# Tuning a nanobody against an Enterococcus YokE-like PH domain

The target is a YokE-like PH domain-containing protein from Enterococcus, possibly just one domain of it.

Target sequence: MKWIVKKDDLESYRAKFHGKLAGYAEEAKMIALPTPKYFIVVVDEEKIHLIQLDLQFHEKGMQTIMIHEITKLQLGGVVNKKVQIQTPSTTVKLMIKPLAIGIKEEQKALIDRFTRMSR

Starting nanobody (VHH): DVQLVESGGGLVQAGGSLRLSCAASGFTFPIIDSYWGRQAPGKGREWVSGIDEETGDTAYASSVKGRFTISRDNAKNTLYLQMNNLKPEDTALYYCAKEVWDGDDIVDYWGQGTQVTVSS

In silico complex, binder last:
């Protein structure tokens, strides 16, 4: 793979969006498709930013979820974490790999943050 | 009717091997993962090993890594746990489980378990 998300990439986005933490996620899919969506995820006390990236690490778009608008947040997956986030207007399903090379601490922090939100 | 049926447990001497099987039937939900857990006498349940059904990635509890191997036969709808170099502390009721997408919910289903007893 020519492209790998690095700790410095996560820190750059965390600072840019004034977040508490940042991690990497992919769109969770029930059926394998050729090109899943890739995200840098930045979380603060009020918002979740999903910054979509292409394979060349260029931004393709951004979605912001206000935490107070979340009606349900559920975690699953015993190997790779699956996160479903529902608001009145949207549903987002993410997969977070806890053992992503070079960013394991950031991935753990992201998973722990979502775990606290599911309560 | 969702059903998970474990088999392959028994009595084995320390250092021995067992292979557990879990036959699944009646699942119409998209499956997130399949996994093995265990419960030792006087202890809570602990996770042992799992497979992510989308990616095929596997993971193991540190206490079993290098000794146990999880696998699946998709054609037979069967989950396996190969347990090698068994120790007395591996004595437990072993159960298989599947976590599924049930619409907007994540739901777990468990089998009744199969007993593994490791003598010293």
């Amino acid at each position: 793979m020519k492209w790998i998300v690095k700790k410095d990439d996560l820190e750059s986005y965390r600072a840019k969006f004034h977040g508490k933490l940042a991690g990497y996620a992919e769109e969770a899919k029930m059926i394998a498709l050729p090109t899943p969506k890739y995200f840098i995820v930045v979380v603060d006390e009020e918002k979740i930013h999903l910054i979509q990236l292409d394979l060349q690490f260029h931004e393709k778009g951004m979605q912001t979820i206000m935490i107070h608008e979340i009606t349900k947040l559920q975690l699953g997956g015993v190997v790779n974490k699956k996160v479903q986030i529902q608001t009145p207007s949207t549903t987002v399903k993410l997969m977070i790999k806890p053992l992503a090379i070079g960013i394991k601490e950031e991935q753990k922090a992201l998973i722990d943050r979502f775990t606290r939100m599911s309560r | 009717d969702v059903q998970l049926v474990e088999s392959g447990g028994g009595l084995v001497q320390a250092g021995g091997s067992l292979r557990l099987s879990c036959a699944a039937s009646g699942f119409t939900f998209p499956i997130i993962d399949s996994y093995w857990g265990r419960q030792a006498p006087g202890k809570g349940r602990e996770w042992v090993s799992g497979i992510d059904e989308e990616t095929g990635d596997t993971a193991y509890a540190s206490s079993v890594k290098g000794r146990f191997t999880i696998s699946r036969d998709n054609a037979k709808n069967t989950l396996y746990l190969q347990m090698n170099n068994l120790k007395p502390e591996d004595t437990a009721l072993y159960y298989c489980a599947k976590e599924v997408w049930d619409g907007d919910d994540i739901v777990d289903y468990w089998g009744q378990g199969t007993q593994v007893t490791v003598s010293s």

The site centres on a target strand running through Gln74, Leu75 and Gly76 into a loop of Gly77, Val78, Val79 and Asn80. The glycines leave backbone accessible, the valines offer a hydrophobic patch, and target Lys29, Lys72 and Lys82 bring positive charge.

The starting nanobody uses all three binding loops. Asp33 in CDR1 hydrogen-bonds to the backbone of target Val78, while Asp52, Thr55 and Asp57 in CDR2 surround target Asn80. In CDR3, Glu99 bonds to the backbone of target Gly77, and Trp101 lies against target Lys82 and Gln84.

Numbering is sequential along each chain and follows no antibody scheme. Each step mutates the parent, meaning the best design so far, and is compared with it. All structures and binding effects here are computed, so they are plausible estimates rather than measurements.

## Step 1: Positions 53 and 106

Aspartate in place of Glu53, with threonine in place of Ile106, is predicted to boost binding. Position 53 has no steady contact either way. Ile106 rests on target Gln74, Leu75 and Gly76, with a backbone hydrogen bond to Gln74, whereas threonine only grazes them. Elsewhere, binder Ile32 gains target Gly76, and binder Asp33 moves its packing from target Val78 to Val79, adding a backbone bond there. This reseating of CDR1 may outweigh the losses. Both mutations carry forward.

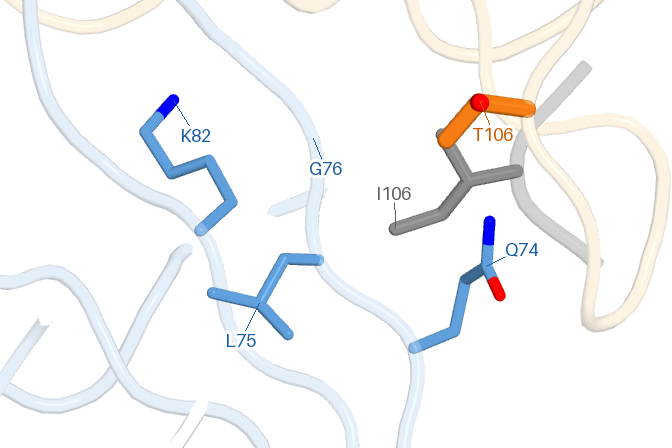
Threonine in place of Ile106 near target Gln74, Leu75 and Gly76, with the old side chain gray, the new one orange and target residues blue. Only one of the repeated predictions is pictured each time, with dashes for its possible hydrogen bonds; the description keeps to bonds found in a majority of the models.

## Step 2: Positions 30 and 104

With aspartate in place of Pro30 and glycine in place of Asp104, the model predicts a boost in binding. Position 30 lets go of target Met30, and position 104 gives up contact with target Lys72 and hydrogen bonds to target Gln84 and Gln86. These losses do not explain the gain, though glycine may let CDR3 turn more easily. This design becomes the parent.

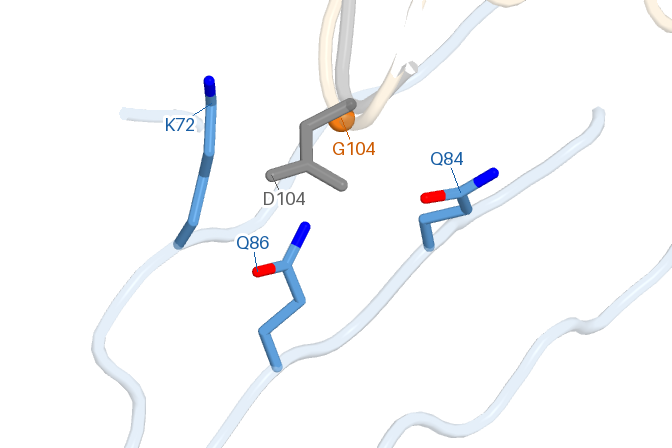
Glycine in place of Asp104 near target Lys72, Gln84 and Gln86.

## Step 3: Positions 58 and 99

Histidine in place of Thr58 and arginine in place of Glu99 are predicted to diminish binding sharply. Thr58 only brushes target Val79, but Glu99 sits against target Gly76 and bonds to the Gly77 backbone. The variant cannot be placed reliably. Arginine reverses the charge and cannot accept that hydrogen bond, a plausible cause. The parent stays.

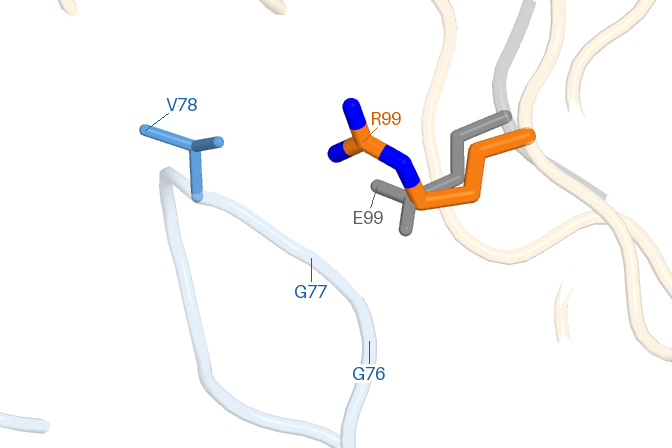
Arginine in place of Glu99 near target Gly76, Gly77 and Val78.

## Step 4: Positions 33 and 106

Putting tyrosine in place of Asp33 and asparagine in place of Thr106 greatly diminishes predicted binding. Asp33 bonds to the backbone of target Val78 and Val79, while Thr106 hardly meets the target. No dependable complex emerges, so it is only an inference that a bulky ring cannot stand in for the carboxylate. Neither mutation is kept.

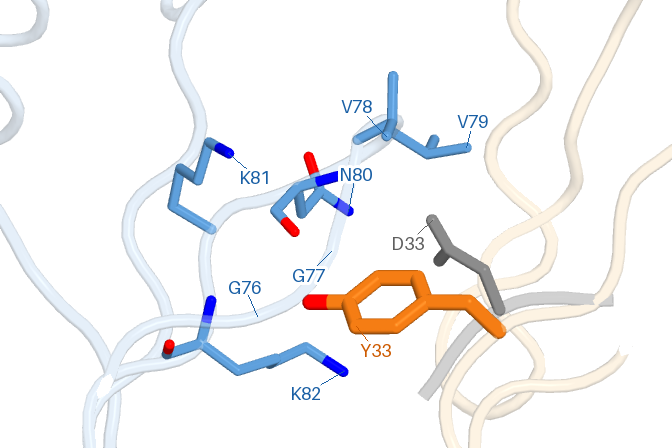
Tyrosine in place of Asp33, overlaid on the parent's pose near target Gly77, Val78 and Val79.

## Step 5: Positions 30 and 33

Serine in place of Asp30, together with glutamate in place of Asp33, is expected to diminish binding steeply. Asp30 has no steady partner, while Asp33 holds the backbone of the target's valine loop. Serine removes a charge and glutamate lengthens an acidic side chain, but the variant's placement is too uncertain to show which matters. The parent is unchanged.

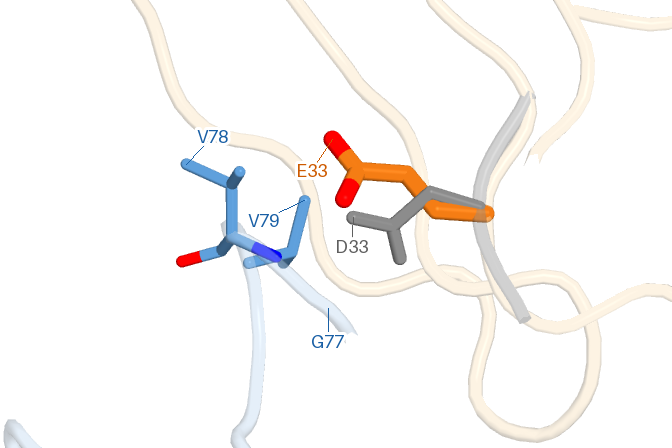
Glutamate in place of Asp33, overlaid on the parent's pose near target Gly77, Val78 and Val79.

## Step 6: Positions 101 and 106

For phenylalanine in place of Trp101 and serine in place of Thr106, the prediction is much diminished binding. Phenylalanine keeps tryptophan's contacts with target Gln74, Lys82 and Gln84 and adds Leu75, while serine remains as peripheral as threonine. The contacts offer no clear explanation, although the smaller ring may bury less surface. Both mutations are dropped.

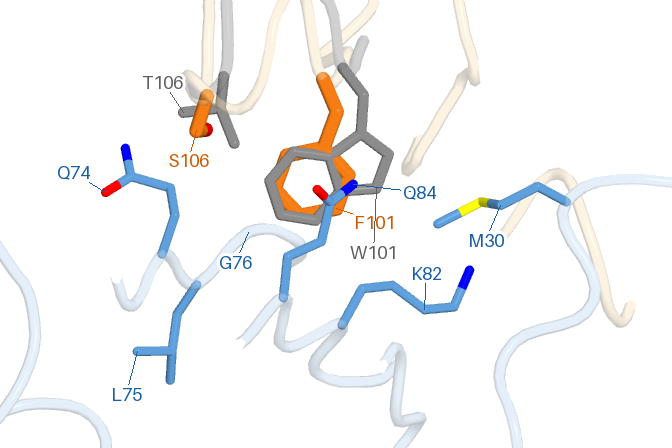
Phenylalanine in place of Trp101 and serine in place of Thr106 near target Gln74, Leu75, Lys82 and Gln84.

## Step 7: Positions 32 and 99

Tyrosine in place of Ile32 and glutamine in place of Glu99 are predicted to diminish binding severely. Both original residues press against target Gly76, and neither replacement does. Glutamine retains the bond to the target Gly77 backbone, but tyrosine merely skims target Lys82. Uncovering the glycine or losing the negative charge could be responsible. The parent stands.

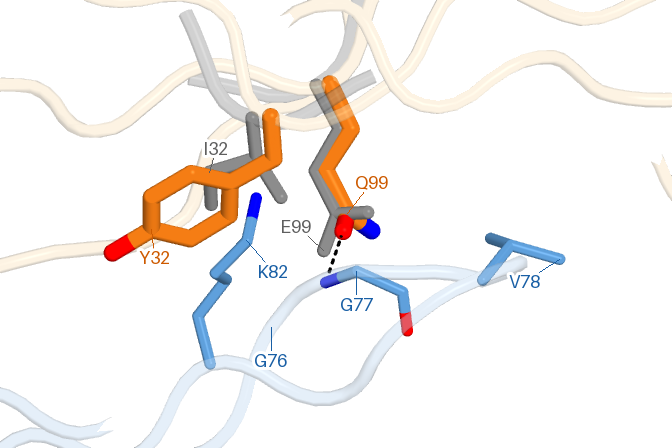
Glutamine in place of Glu99 and tyrosine in place of Ile32 near target Gly76, Gly77 and Lys82.

## Step 8: Positions 30 and 99

With tyrosine in place of Asp30 and threonine in place of Glu99, modelled binding diminishes greatly. Tyrosine gains contact with target Lys29, Met30 and Lys82, hydrogen-bonding to the last. The shorter threonine, however, loses target Gly76 and Gly77. The new contacts apparently cannot repay the loss of that hold and of two acids. Neither mutation carries forward.

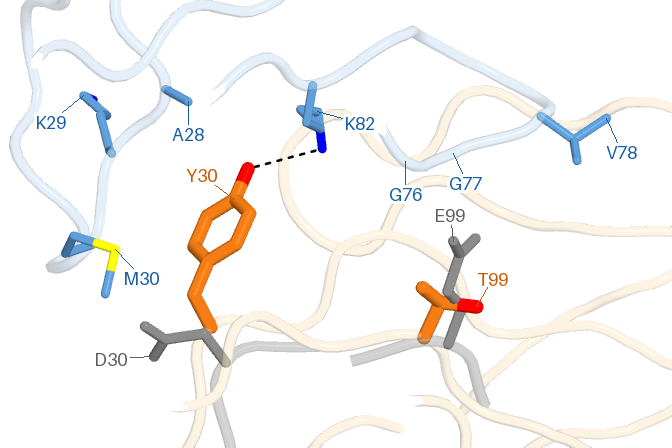
Tyrosine in place of Asp30 and threonine in place of Glu99 near target Lys29, Met30, Gly76, Gly77 and Lys82.

## Step 9: Positions 59 and 101

Leucine in place of Ala59, paired with serine in place of Trp101, is predicted to diminish binding by a wide margin. Leucine extends alanine's contact with target Val79 to Val78. Serine loses the ring's packing against target Gln74, Lys82 and Gln84, which probably costs more than leucine adds. The parent is retained.

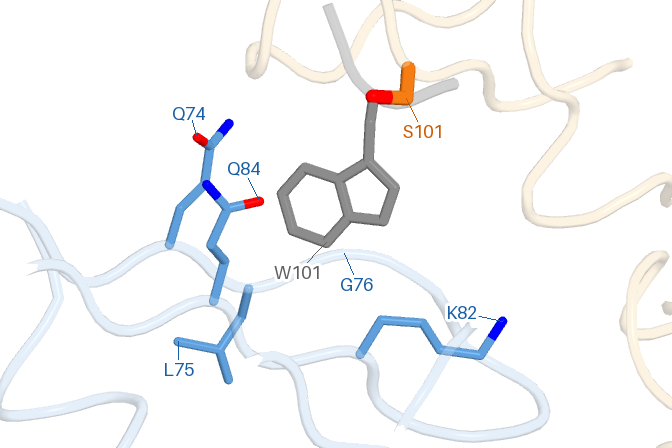
Serine in place of Trp101 near target Gln74, Lys82 and Gln84.

## Step 10: Positions 30 and 106

Introducing arginine in place of Asp30 and isoleucine in place of Thr106 strongly diminishes computed binding. Neither parent residue makes a firm contact, and the variant has no trustworthy placement. Isoleucine fits in the starting complex, so suspicion leans toward arginine, whose charge may be unwelcome near the target's lysines. Both are discarded.

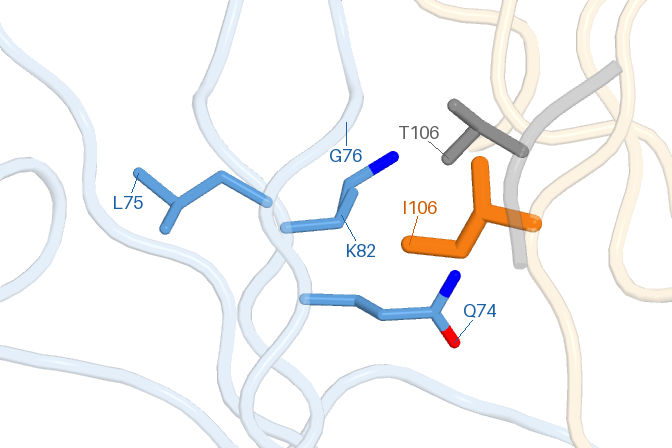
Isoleucine in place of Thr106 near target Gln74, Leu75 and Gly76.

## Step 11: Positions 33 and 102

Glutamate in place of Asp33 and arginine in place of Asp102 are predicted to boost binding. Longer by one methylene, glutamate keeps the backbone bonds to target Val78 and Val79 and spreads its packing across Gly77, Val78 and Val79. Binder Ile32 also reaches target Lys82. Position 102 has no steady contact before or after.

The closer fit points to glutamate, though arginine could help indirectly. Since step 5 also includes Glu33, its predicted loss now seems more attributable to Ser30. Glu33 and Arg102 both enter the parent.

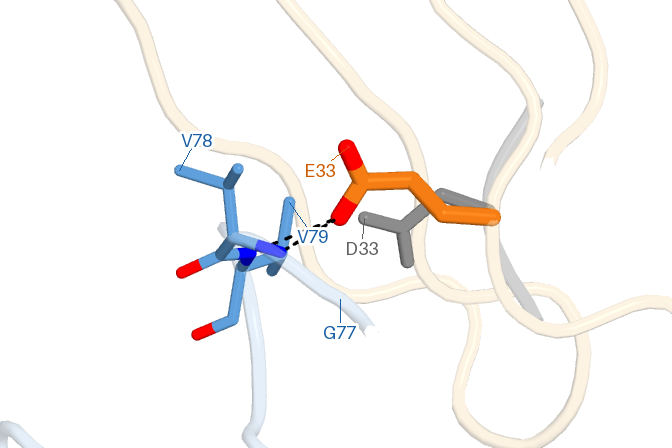
Glutamate in place of Asp33 near target Gly77, Val78 and Val79.

## Step 12: Positions 32 and 58

With leucine in place of Ile32 and proline in place of Thr58, binding is expected to diminish. Leucine still meets target Gly76 and Lys82, and proline, like threonine, only grazes target Val79. Binder Glu33 slips off target Gly77. Altered branching may nudge CDR1, or proline may strain the CDR2 backbone. The parent stays.

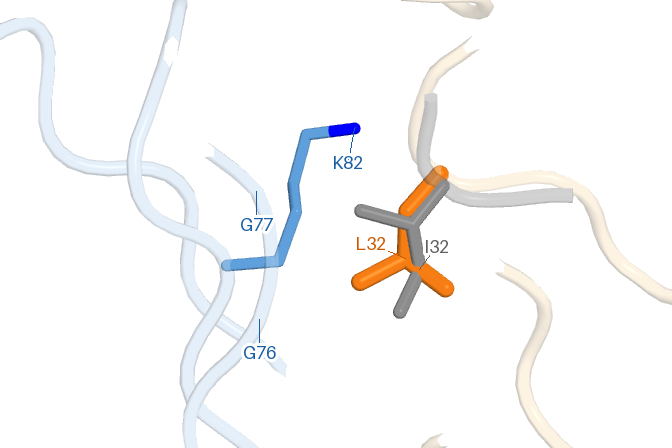
Leucine in place of Ile32 near target Gly76, Gly77 and Lys82.

## Step 13: Positions 59 and 103

Tryptophan in place of Ala59, alongside leucine in place of Gly103, diminishes predicted binding drastically. Ala59 tucks against target Val79, while Gly103 scarcely reaches target Gln84. The model finds no convincing arrangement for the variant. Crowding at the valine and lost flexibility in CDR3 are both possible causes. Neither mutation is adopted.

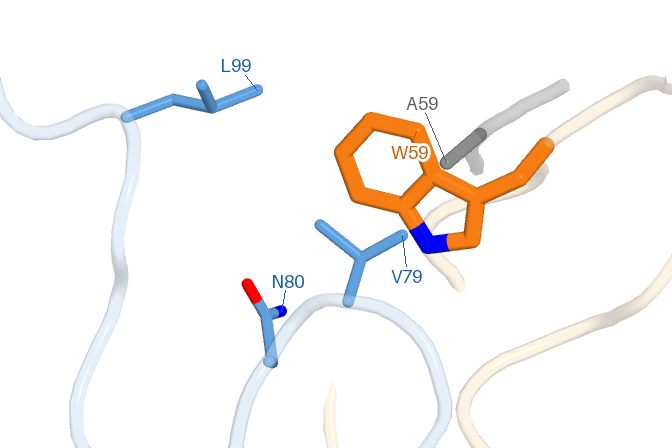
Tryptophan in place of Ala59 near target Val79, Asn80 and Leu99.

## Step 14: Positions 30 and 50

Asparagine in place of Asp30 and valine in place of Gly50 are predicted to diminish binding heavily. Asparagine gains target Met30 but gives up a charge. Valine meets target Val79 more fully than glycine does, yet binder Glu33, Asp52 and Ala59 all lose their packing there. It may be occupying space that the target's valine needs. The parent is kept.

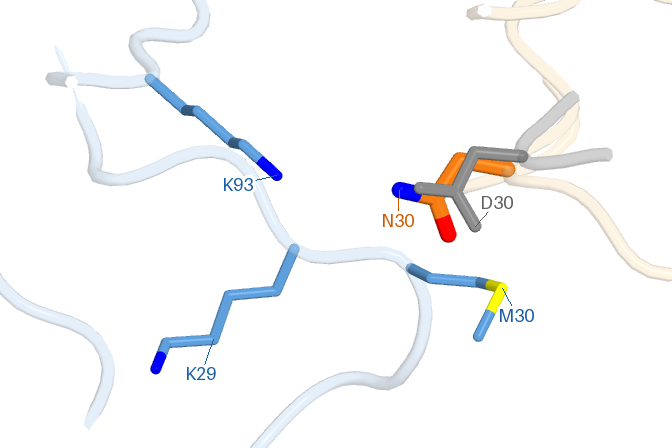
Asparagine in place of Asp30 near target Lys29, Met30 and Lys93.

## Step 15: Positions 30 and 104

Given serine in place of Asp30 and aspartate in place of Gly104, the model predicts greatly diminished binding. Neither parent residue grips the target, and the variant's pose is uncertain, so contacts cannot explain this. The result agrees with step 2, which introduces Asp30 and Gly104, but again does not separate their effects. The parent keeps both.

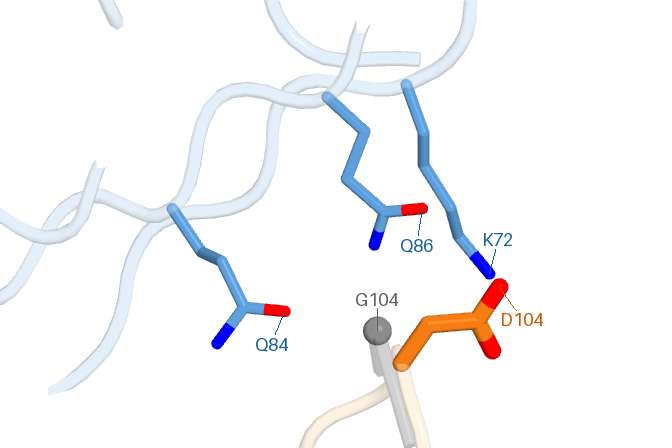
Aspartate in place of Gly104, overlaid on the parent's pose near target Lys72, Gln84 and Gln86.

## Step 16: Positions 32 and 55

Serine in place of Ile32, combined with valine in place of Thr55, is predicted to diminish binding. Serine loses target Gly76 and Lys82. Valine resembles threonine in shape but lacks its hydroxyl, and both the bond to target Asn80 and the contact with target Met95 disappear. Binder Glu54 also loses its bonds to target Lys29 and Lys82, and new packing by binder Ile31 seems not to compensate. Both mutations are set aside.

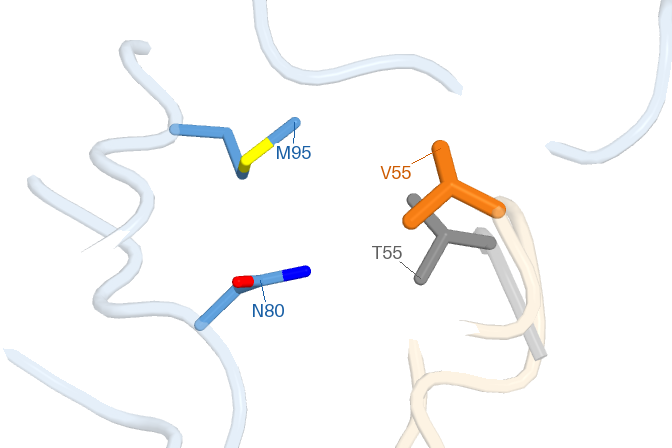
Valine in place of Thr55 near target Asn80 and Met95.

## Step 17: Positions 57 and 105

With serine in place of Asp57 and alanine in place of Asp105, computed binding diminishes. Serine does not keep the hydrogen bond to target Asn80, and alanine cannot form the salt bridge with target Lys72. Either lost interaction could account for the result. The parent is unchanged.

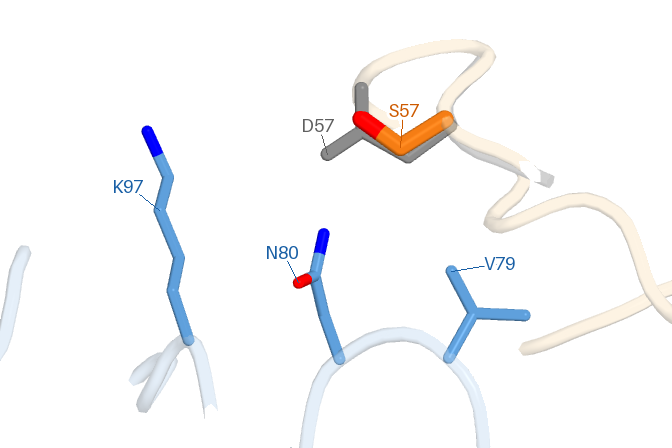
Serine in place of Asp57 near target Val79, Asn80 and Lys97.

## Step 18: Positions 33 and 58

Arginine in place of Glu33 and serine in place of Thr58 are expected to diminish binding sharply. Thr58 is marginal to the interface, whereas Glu33 holds the backbone of target Val78 and Val79. No reliable complex is predicted, probably because arginine cannot accept hydrogen bonds from backbone amides as a carboxylate does. Neither mutation is kept.

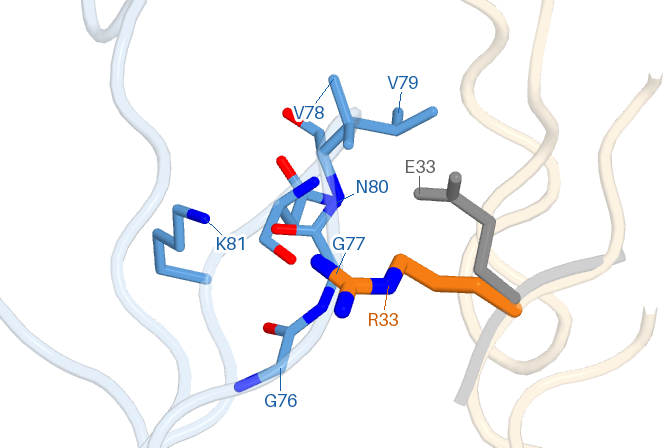
Arginine in place of Glu33, overlaid on the parent's pose near target Gly77, Val78 and Val79.

## The resulting design

The best design comes from step 11. It carries Asp30, Glu33, Asp53, Arg102, Gly104 and Thr106, which together are predicted to boost binding greatly over the start, with a confidently modelled interface.

Final sequence: DVQLVESGGGLVQAGGSLRLSCAASGFTFDIIESYWGRQAPGKGREWVSGIDDETGDTAYASSVKGRFTISRDNAKNTLYLQMNNLKPEDTALYYCAKEVWRGGDTVDYWGQGTQVTVSS

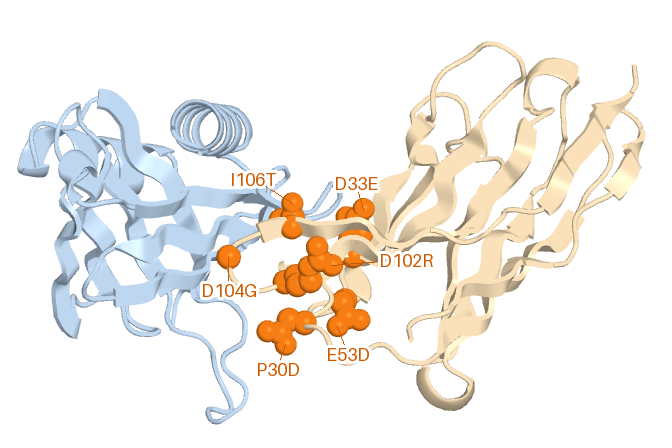
The whole final complex, with the target pale blue, the binder pale orange and side chains that differ from the start as orange spheres.

## What this target wants from a binder

The predictions favor acids that meet exposed target backbone: Glu33 at target Val78 and Val79, and Glu99 at target Gly77. They also favor binder Asp52 and Glu54 paired with target Lys82, binder Asp105 paired with target Lys72, and hydrogen-bonding side chains at binder positions 52, 55 and 57 around target Asn80.

For packing, the preferred binder has branched Ile32 over target Gly76, a broad Trp101 ring across target Gln74, Lys82 and Gln84, and framework Trp47 on target Val78. Small residues at binder positions 50 and 59 appear to leave room for target Val79. Binder Asp30 and Gly104 are favored despite making little contact, and every variant that replaces Asp30 has far weaker predicted binding.

Because the mutations come in pairs, these individual roles remain inferences. The predictions argue against removing or reversing the negative charge at binder positions 30, 33 and 99, shrinking Trp101, stripping polar partners from target Asn80, and adding bulk around target Val79.